# Lecture Notes: Designing a Nanobody Against a Cupin Domain

W17, a tryptophan in a loop of the target, is the most distinctive residue of this site: a broad aromatic surface with charged neighbors, K15 and R36. Close by lie the aromatic F39, the acids E38 and D40, and a strand region holding K31, E49 and E97. The target is a cupin type-2 domain-containing protein from an unclassified Desulfobacteraceae.

Target sequence: MEKISISENFRTFDKYWQSKVVSRLNNQSVKLVKLRGEFDWHHHQSEDELYLVLKGKLTLRFRNKTIELNEGEFSVISKGTEHQIIASDEVQLMGIEPQSTLNSTAEESKPDPAASTAAKGGK

The binder is a nanobody, which reaches its target mainly through three loops, CDR1, CDR2 and CDR3. Residues are numbered sequentially along each chain, not by an antibody scheme.

Starting design: QVQLQESGGGLVQAGGSLRLSCAASGSLSSFLILGWYRQAPGKQRELVAVIVKTDTYYADSVKGRFTISRDNAKNTVYLQMDSLRPEDTAVYYCNALRRPLETGGYWGQGTQVTVSS

Folding the sequences together gives this model.
């Protein structure tokens, strides 16, 4: 059982639109991600997702309404619900969703590219 | 399953240009977040550029010098690198994600870019 520091995780977190799994809860993953810009209309066929804003302001557009999430606010987006994500400035987000039924290989799809086999130094 | 293959890396003098390509073995149309990352020796892998539909984001260190683009008909994403500096020396990787919370996604094998002074 370990404490997870959100601020320490984001201090070294220099990637936008790349989520990092920081914990698991039952069959769900707790993820951190930094967002900036717009993600086009999409939906998730089999997952409800919780989006909790830790810093910044996130706009969620749905077909029939728009929701703005400020720091400390969250929304659960039901599976099958089309939505657009808008972060006009940097947003630090916690996501909670079921652990993917795709095996870890598909989600972590390849070995770390920098960690080629000992027999290959120049990949 | 999608396989990504980078090409276009090499040795170039400072001030020069390179264009990286990342060809996909499957359709890129279902991948909504496409990006280029780089890793210099002894450093963590860092974001260089990402394209979400037509919206782009660039790391501050490359803004104004690098341009990401995608061509869905050719199943390819590009990184045009101009005004190269020795600090840009790294292995460059392309990455494809299907949704915002997807972890990892698909990575290419990487292509070496070396910028000499």
């Amino acid at each position: 059982m370990e404490k997870i520091s959100i601020s320490e995780n984001f201090r070294t977190f220099d990637k936008y639109w790349q989520s990092k799994v920081v914990s698991r809860l039952n069959n769900q993953s707790v993820k951190l991600v930094k967002l900036r810009g717009e993600f086009d209309w999409h939906h998730h066929q089999s997952e409800d997702e919780l989006y909790l804003v830790l810093k910044g302001k996130l706009t969620l557009r749905f077909r029939n309404k728009t929701i703005e999430l400020n720091e400390g606010e969250f929304s659960v987006i039901s599976k099958g619900t089309e939505h657009q994500i808008i972060a006009s400035d940097e947003v630090q987000l916690m996501g909670i969703e079921p652990q993917s039924t795709l095996n870890s290989t598909a989600e972590e799809s390849k070995p770390d590219p920098a960690a080629s086999t000992a027999a290959k130094g120049g990949k | 399953q999608v396989q990504l293959q980078e090409s276009g890396g090499g040795l170039v003098q400072a001030g020069g240009s390179l264009r990286l390509s990342c060809a996909a073995s499957g359709s890129l149309s279902s991948f909504l977040i496409l990006g280029w990352y780089r890793q210099a020796p002894g450093k963590q892998r860092e974001l260089v550029a990402v394209i979400v539909k037509t919206d782009t984001y660039y790391a501050d260190s490359v803004k104004g010098r690098f341009t990401i683009s995608r061509d869905n008909a050719k199943n390819t994403v590009y990184l045009q690198m101009d005004s190269l500096r020795p600090e840009d020396t790294a292995v460059y990787y392309c990455n494809a994600l299907r949704r915002p919370l997807e972890t990892g996604g698909y990575w290419g094998q990487g292509t070496q870019v070396t910028v000499s002074s």

In the starting design, L32 and I33 of CDR1 and V52 of CDR2 lay against F39, with I33 and V52 also touching W17. Y57 of CDR2 met Y16 and R36. In CDR3, R99 paired with E49 and E97, while P100 and L101 sat among largely hydrophobic residues.

Every structure and every verdict here came from a structure prediction model's interface score; nothing was tested in the lab. Each design is compared with the reference, the best design so far.

## 1. L101F

This change enlarged a hydrophobic side chain in the middle of CDR3. Predicted binding was essentially unchanged, and the starting design stayed the reference. L101 had touched the target's E49, Y51 and G95, with backbone hydrogen bonds to S19 and K31. F101 reached further, to V33, L93 and M94, but kept only the K31 hydrogen bond, and the pose shifted. The wider hydrophobic contact may have been offset by the lost hydrogen bond.

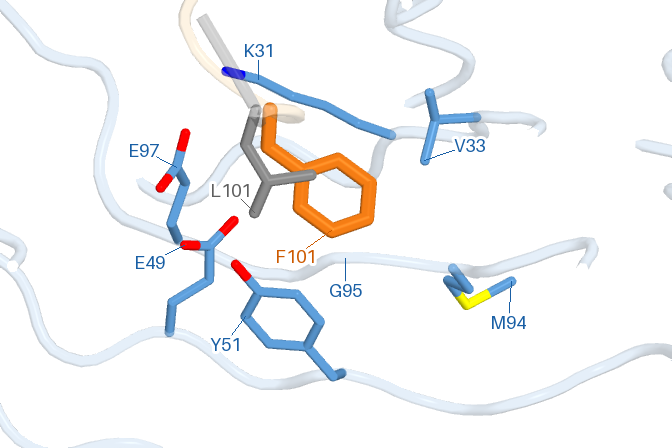
L101F in close-up, old side chain gray and new one orange, with target residues including K31, V33, E49 and Y51 in blue. Only one of the repeated predictions is pictured each time, with dashes for its possible hydrogen bonds; the description keeps to bonds found in a majority of the models.

## 2. T103S + G104D

Both changes fell in CDR3, near its far end. The design came out level with the reference in the prediction, so the starting design was kept. T103 had hydrogen-bonded to the target's S19 and K31 and touched V21; the smaller S103 made only faint contact with all three. Residue 104 had little to do with the target before or after. The loss of contact at 103 did not show in the verdict, and the contacts do not explain why.

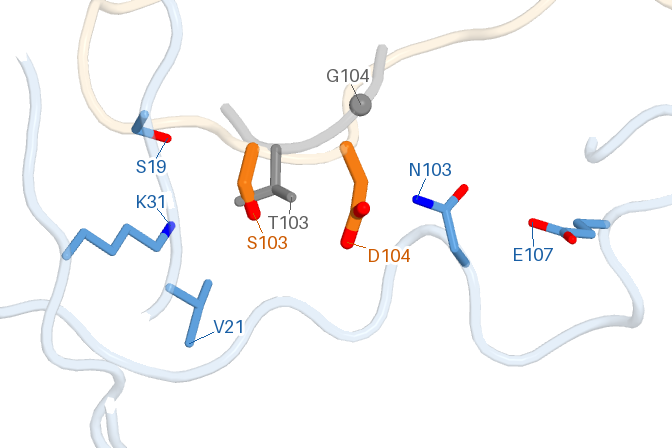
T103S and G104D, with target residues S19, V21, K31, N103 and E107.

## 3. Y57D

Here a large aromatic residue in CDR2 became a small acid. The design came out ahead in the prediction and became the new reference. Y57 had rested on the target's Y16 and R36, whereas D57 sat against W17. The pose moved, bringing V50 and D55 onto W17 as well and L32 onto H42, while P100 left W17. An acid plausibly suits this stretch because the basic K15 and R36 are close by.

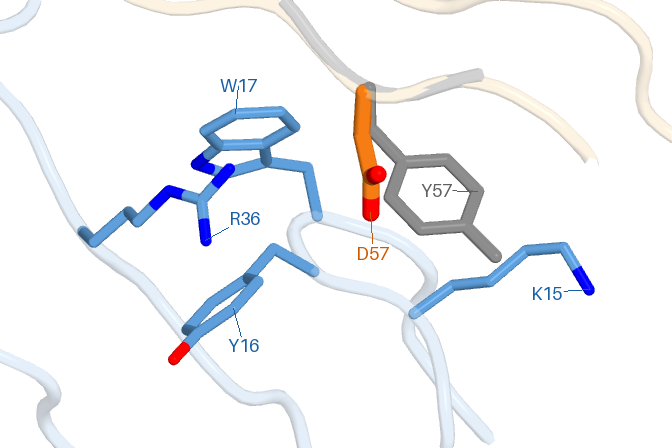
Y57D, the old binder laid onto the new pose, with target residues K15, Y16, W17 and R36.

## 4. L32Y + R99F

One change added a ring and a hydroxyl in CDR1; the other replaced a positive charge in CDR3 with an aromatic ring. Together they were predicted to destabilize the complex severely, and the reference stood. L32 had touched the target's F39, D40 and H42, and R99 had formed salt bridges with E47, E49 and E97. The model gave no trustworthy pose for the new design, so its contacts cannot be read. Losing the positive charge beside three acids is a likely part of the cause, but the pair cannot be split.

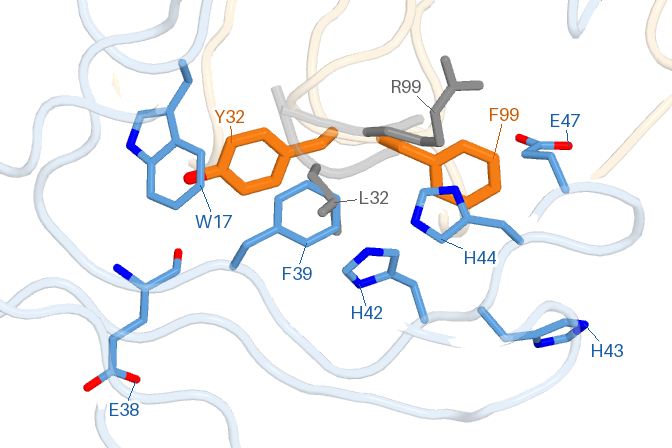
R99F and L32Y, with target residues including F39, H42, H44 and E47.

## 5. L32F + T103S

CDR1 gained an aromatic ring, and CDR3 lost a methyl group. The predicted effect was strongly negative, so the reference did not change. F32 kept only a weak touch on the target's F39, losing D40 and H42, and S103 largely lost S19 and K31. The pose shifted, and V50 and D55 came away from W17. T103S had also appeared in the level design 2, which hints that the bulkier F32 did more of the harm, without proving it.

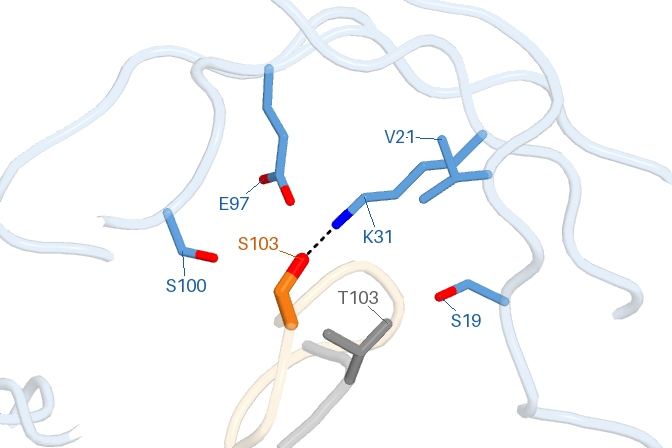
T103S, with target residues S19, V21, K31, E97 and S100.

## 6. K53R + G104D

In CDR2 one basic residue replaced another, and in CDR3 a glycine became an acid. Predicted binding was improved, and this design became the reference. K53 had already paired with the target's E38 and D40; R53 kept both salt bridges and lay more fully against D40. D104 made only passing contacts, with residues such as K110 and T117. Arginine's larger charged group may suit the two acids better, though this design alone cannot divide the credit.

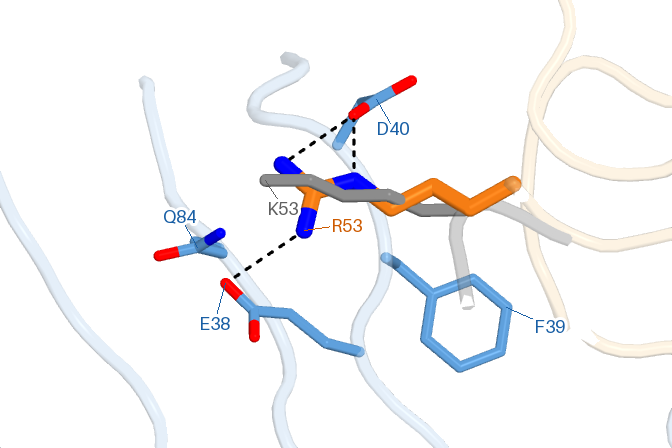
K53R, with target residues E38, F39, D40 and Q84.

## 7. D55L + T56V

These neighboring CDR2 changes replaced an acid and a polar residue with hydrophobic ones. The design fell far behind in the prediction and was not carried forward. D55 had held a salt bridge with the target's R36 and touched W17; L55 barely reached R36. The backbone hydrogen bond from residue 56 to R36 vanished too, and D57 lost its contacts with Y16 and W17 as the pose moved. Leucine cannot answer R36's charge, a probable factor, but the two changes were not separated.

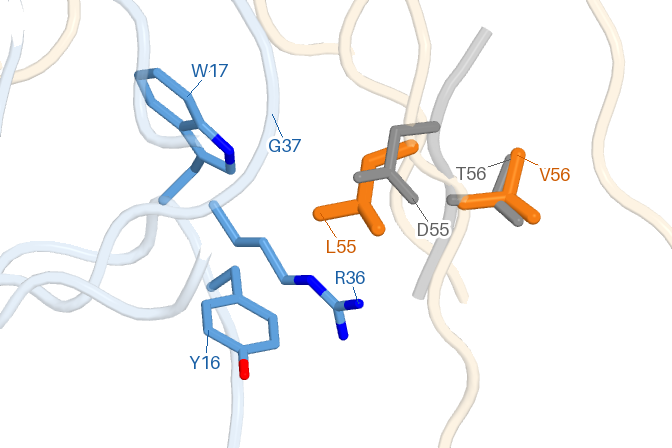
D55L and T56V, with target residues Y16, W17, R36 and G37.

## 8. L32I

This change swapped CDR1's leucine for an isomer of the same size, branched at a different point. It was predicted to destabilize the complex, and the reference held. L32 had touched the target's F39, D40 and H42; I32 kept F39 and H42 but lost D40, with a shift in pose. Since size and polarity barely differ, side-chain shape is the likeliest reason.

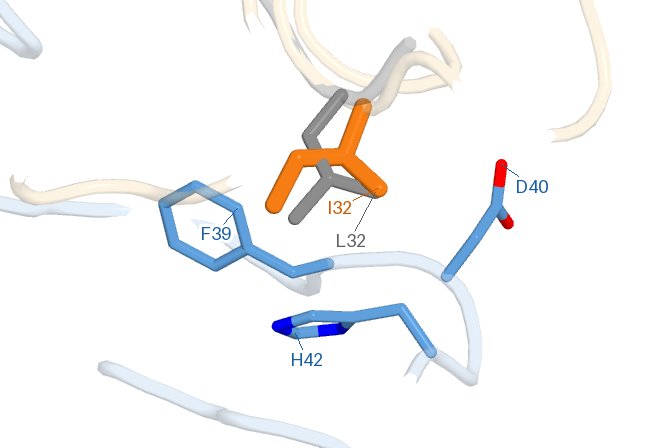
L32I, with target residues F39, D40 and H42.

## 9. D57T

The CDR2 acid was replaced by a neutral polar residue of similar size. Predicted binding was greatly reduced, leaving the reference in place. D57's side chain had hydrogen-bonded to the backbone of the target's Y16, and it had packed against W17. T57 made no lasting contact, and the neighboring links from D55 and T56 to R36 were lost as the pose shifted. As threonine is also polar, the acid's negative charge seems to matter here.

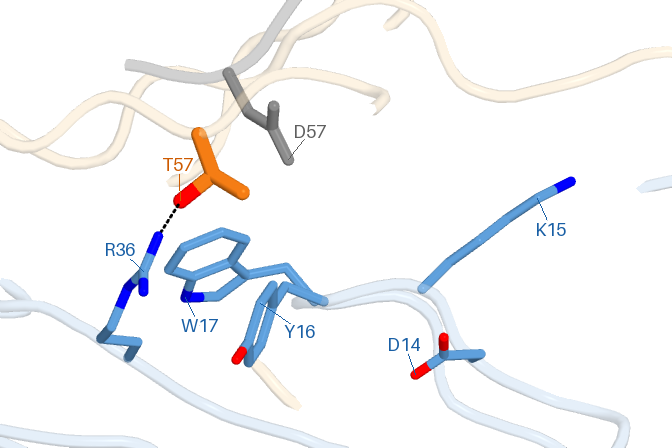
D57T, with target residues D14, K15, Y16, W17 and R36.

## 10. D57M + P100Y

CDR2's acid became a long hydrophobic residue, and CDR3's proline became a bulky aromatic one. The design came out far behind in the prediction, and the reference was retained. D57 had held the target's Y16 and W17, while P100 had sat against F39 and I85. No reliable pose emerged, so neither new side chain can be placed. Methionine's lack of charge fits the poor result of D57T, but tyrosine's share remains unknown.

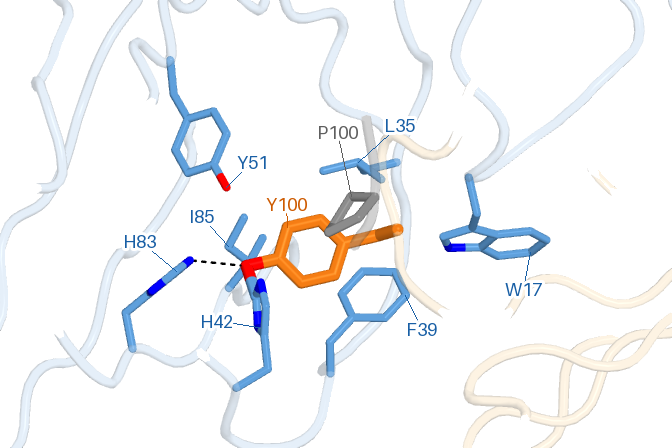
P100Y, with target residues including L35, F39, Y51 and I85.

## 11. R99G + D104Q

In CDR3, a long basic side chain was removed and an acid became its neutral amide. The predicted effect was strongly negative, so the reference stayed. R99 had bridged to the target's E49 and E97 and touched H44; G99 touched nothing steadily. Q104 gained contact with E107, yet the pose shifted and D55 lost its salt bridge with R36. Leaving the target's acids without a positive partner probably hurt, though Q104 may have contributed.

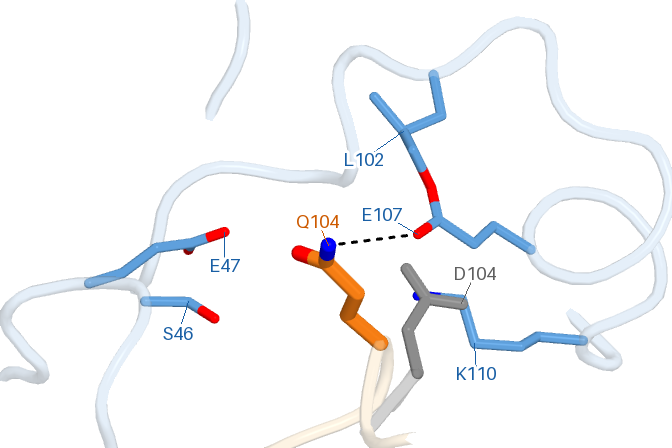
D104Q, the old binder laid onto the new pose, with target residues including E47, E107 and K110.

## 12. D104I

Now the CDR3 acid alone became a hydrophobic residue. The design came out behind in the prediction and was set aside. D104 had made only faint contacts, among them K110 and T117 of the target, and I104 merely brushed E107. Elsewhere, the binder's W107 gained contact with the target's P111, while D55 lost its salt bridge with R36. An exposed hydrophobic side chain with no hydrophobic partner is a plausible cause.

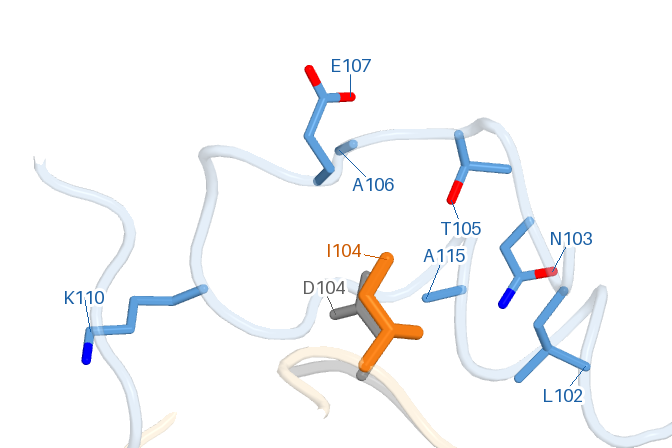
D104I, with target residues including L102, T105, E107 and K110.

## 13. P100V

CDR3's proline gave way to a compact, branched hydrophobic residue. This was predicted to stabilize the complex, and the design became the reference. P100 had touched the target's F39 and I85; V100 kept both and added L35 and Y51. The backbone hydrogen bond from E102 to S19 was lost, evidently without outweighing the gain. Valine probably suits the spot because it is hydrophobic and small enough to fit among these residues.

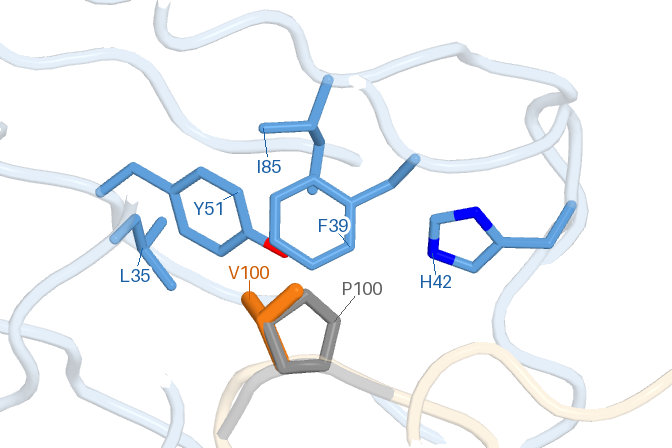
P100V, with target residues L35, F39, H42, Y51 and I85.

## 14. T54E + L97K

These changes placed an acid in CDR2 and a basic residue at the start of CDR3. Predicted binding was improved, and the design was carried forward as the reference. Neither position had touched the target steadily before, and neither did afterwards. The contacts therefore do not explain the gain, nor can it be assigned to either change.

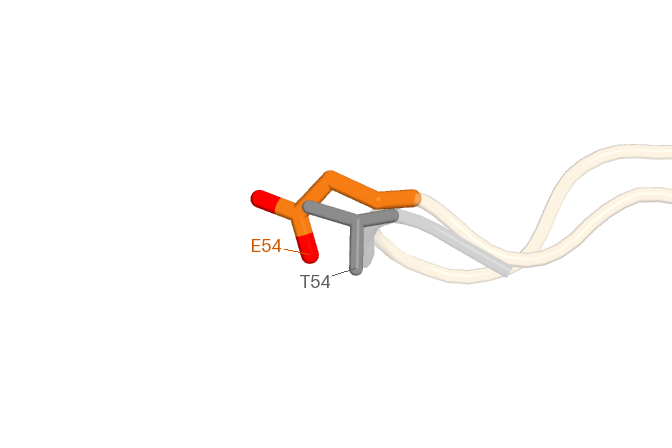
T54E, with no target residue close enough to be drawn.

## 15. V52A + R99G

One change trimmed a hydrophobic side chain in CDR2; the other removed the basic one in CDR3. The design came out behind in the prediction, and the reference was unchanged. A52 still touched the target's W17 and F39, as V52 had. G99, by contrast, lost the salt bridges to E47, E49 and E97, and the pose shifted. The missing charge is the likelier culprit, but V52A was never tried alone.

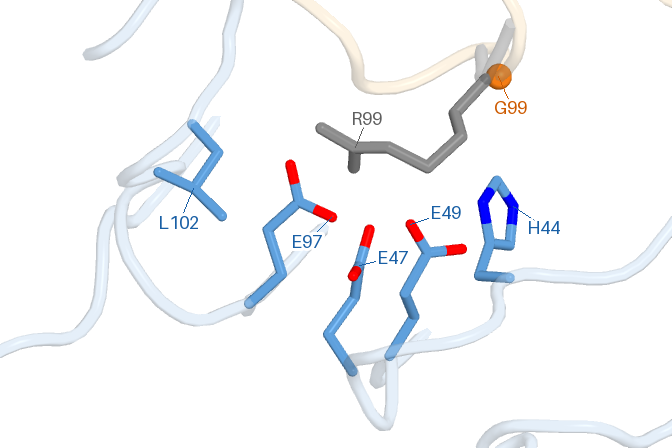
R99G, with target residues H44, E47, E49, E97 and L102.

## 16. L32P

CDR1's leucine was exchanged for a smaller, more rigid residue. Predicted binding was reduced, and the reference remained. P32 kept the target's F39 but lost D40 and H42; the pose shifted, and I33 moved onto F39. Proline's smaller side chain probably covers less of the surface than leucine's.

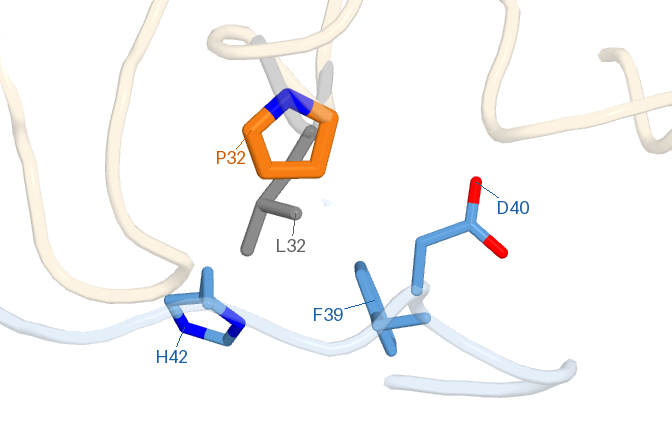
L32P, with target residues F39, D40 and H42.

## 17. D55F

A CDR2 acid became a large aromatic residue. The predicted effect was negative, so the reference was kept. F55 touched the target's Y16, W17 and R36, more residues than D55 had, but the salt bridge with R36 was gone. V50 and D57 also left W17 as the pose moved. Aromatic contact apparently did not make up for the missing negative charge.

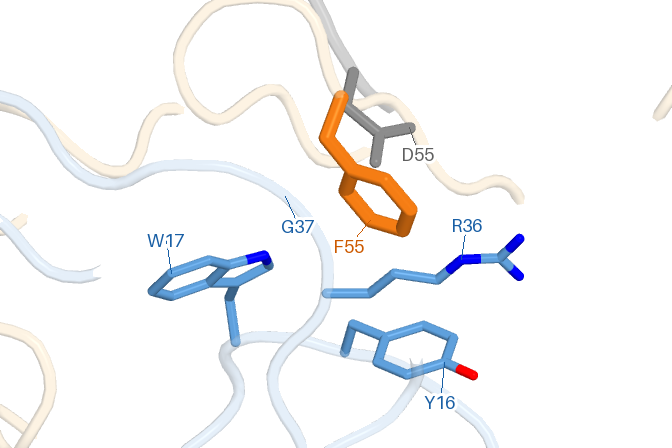
D55F, with target residues Y16, W17, R36 and G37.

## 18. T103S + D104G

Both changes lay in CDR3: one shortened a polar side chain, the other removed an acid. Predicted binding was about unchanged, and the reference stayed. S103 kept the target's S19 but lost K31, while residue 104 went from a faint touch on T117 to nothing steady. With so little contact at 104, a small effect is unsurprising.

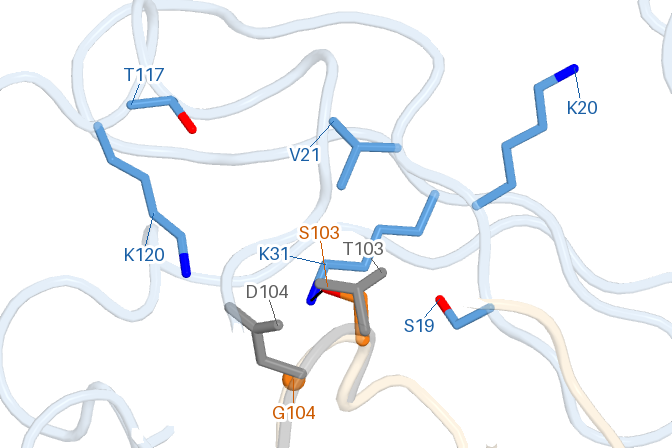
T103S and D104G, with target residues including S19, V21, K31 and T117.

## 19. D57R

This change reversed the charge at CDR2's position 57. It was predicted to destabilize the complex severely, and the reference was not replaced. D57 had touched the target's K15 and W17 and hydrogen-bonded to the backbone of Y16. No dependable pose was found for R57, so its contacts are unknown. A positive charge brought near K15 would be expected to repel it.

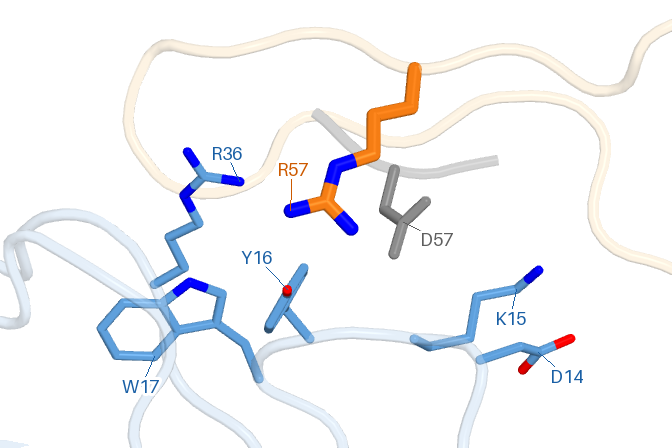
D57R, with target residues D14, K15, Y16, W17 and R36.

## The best design

The overall best was design 14, which carried Y57D, K53R, G104D, P100V, T54E and L97K. It came out far ahead of the starting design in the prediction, with a confidently modelled interface.

Final design: QVQLQESGGGLVQAGGSLRLSCAASGSLSSFLILGWYRQAPGKQRELVAVIVREDTDYADSVKGRFTISRDNAKNTVYLQMDSLRPEDTAVYYCNAKRRVLETDGYWGQGTQVTVSS

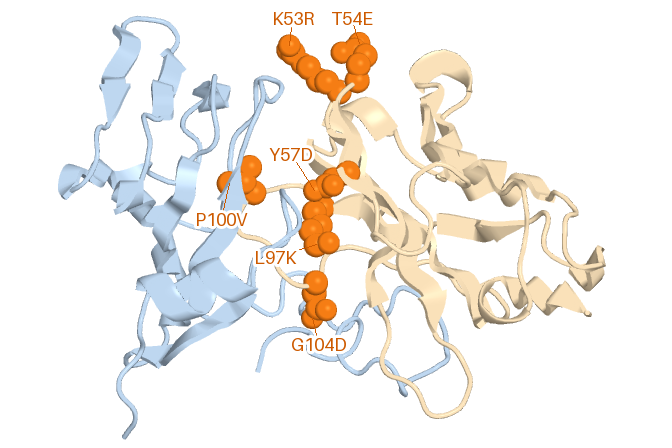
The whole final complex, target pale blue and binder pale orange, with side chains that differ from the start as orange spheres.

## What this target wants from a binder

The predictions favor a CDR2 that matches the target's charges. Position 57 wants an acid: aspartate beat tyrosine, and threonine and arginine both fell far behind it. Position 55 also favors aspartate, facing R36 beside W17; phenylalanine lost ground there, as did leucine in a pair. Position 53 wants a basic residue for E38 and D40, with arginine perhaps better than lysine.

In CDR1, position 32 favors leucine against F39, D40 and H42. Isoleucine and proline were worse alone, and tyrosine and phenylalanine fared badly in pairs.

In CDR3, position 99 appears to need arginine's positive charge for E47, E49 and E97, although its replacements were only tried alongside other changes. Position 100 favors a compact hydrophobic residue such as valine, and position 101 accepted either leucine or phenylalanine. Serine at 103 looks tolerable, and 104 seems undemanding provided it is not made hydrophobic.

The predictions advise against hydrophobic or positively charged side chains at 57, against losing the acid at 55, and against stripping the charge from 99. The benefit of T54E + L97K is a reminder that contacts do not account for everything.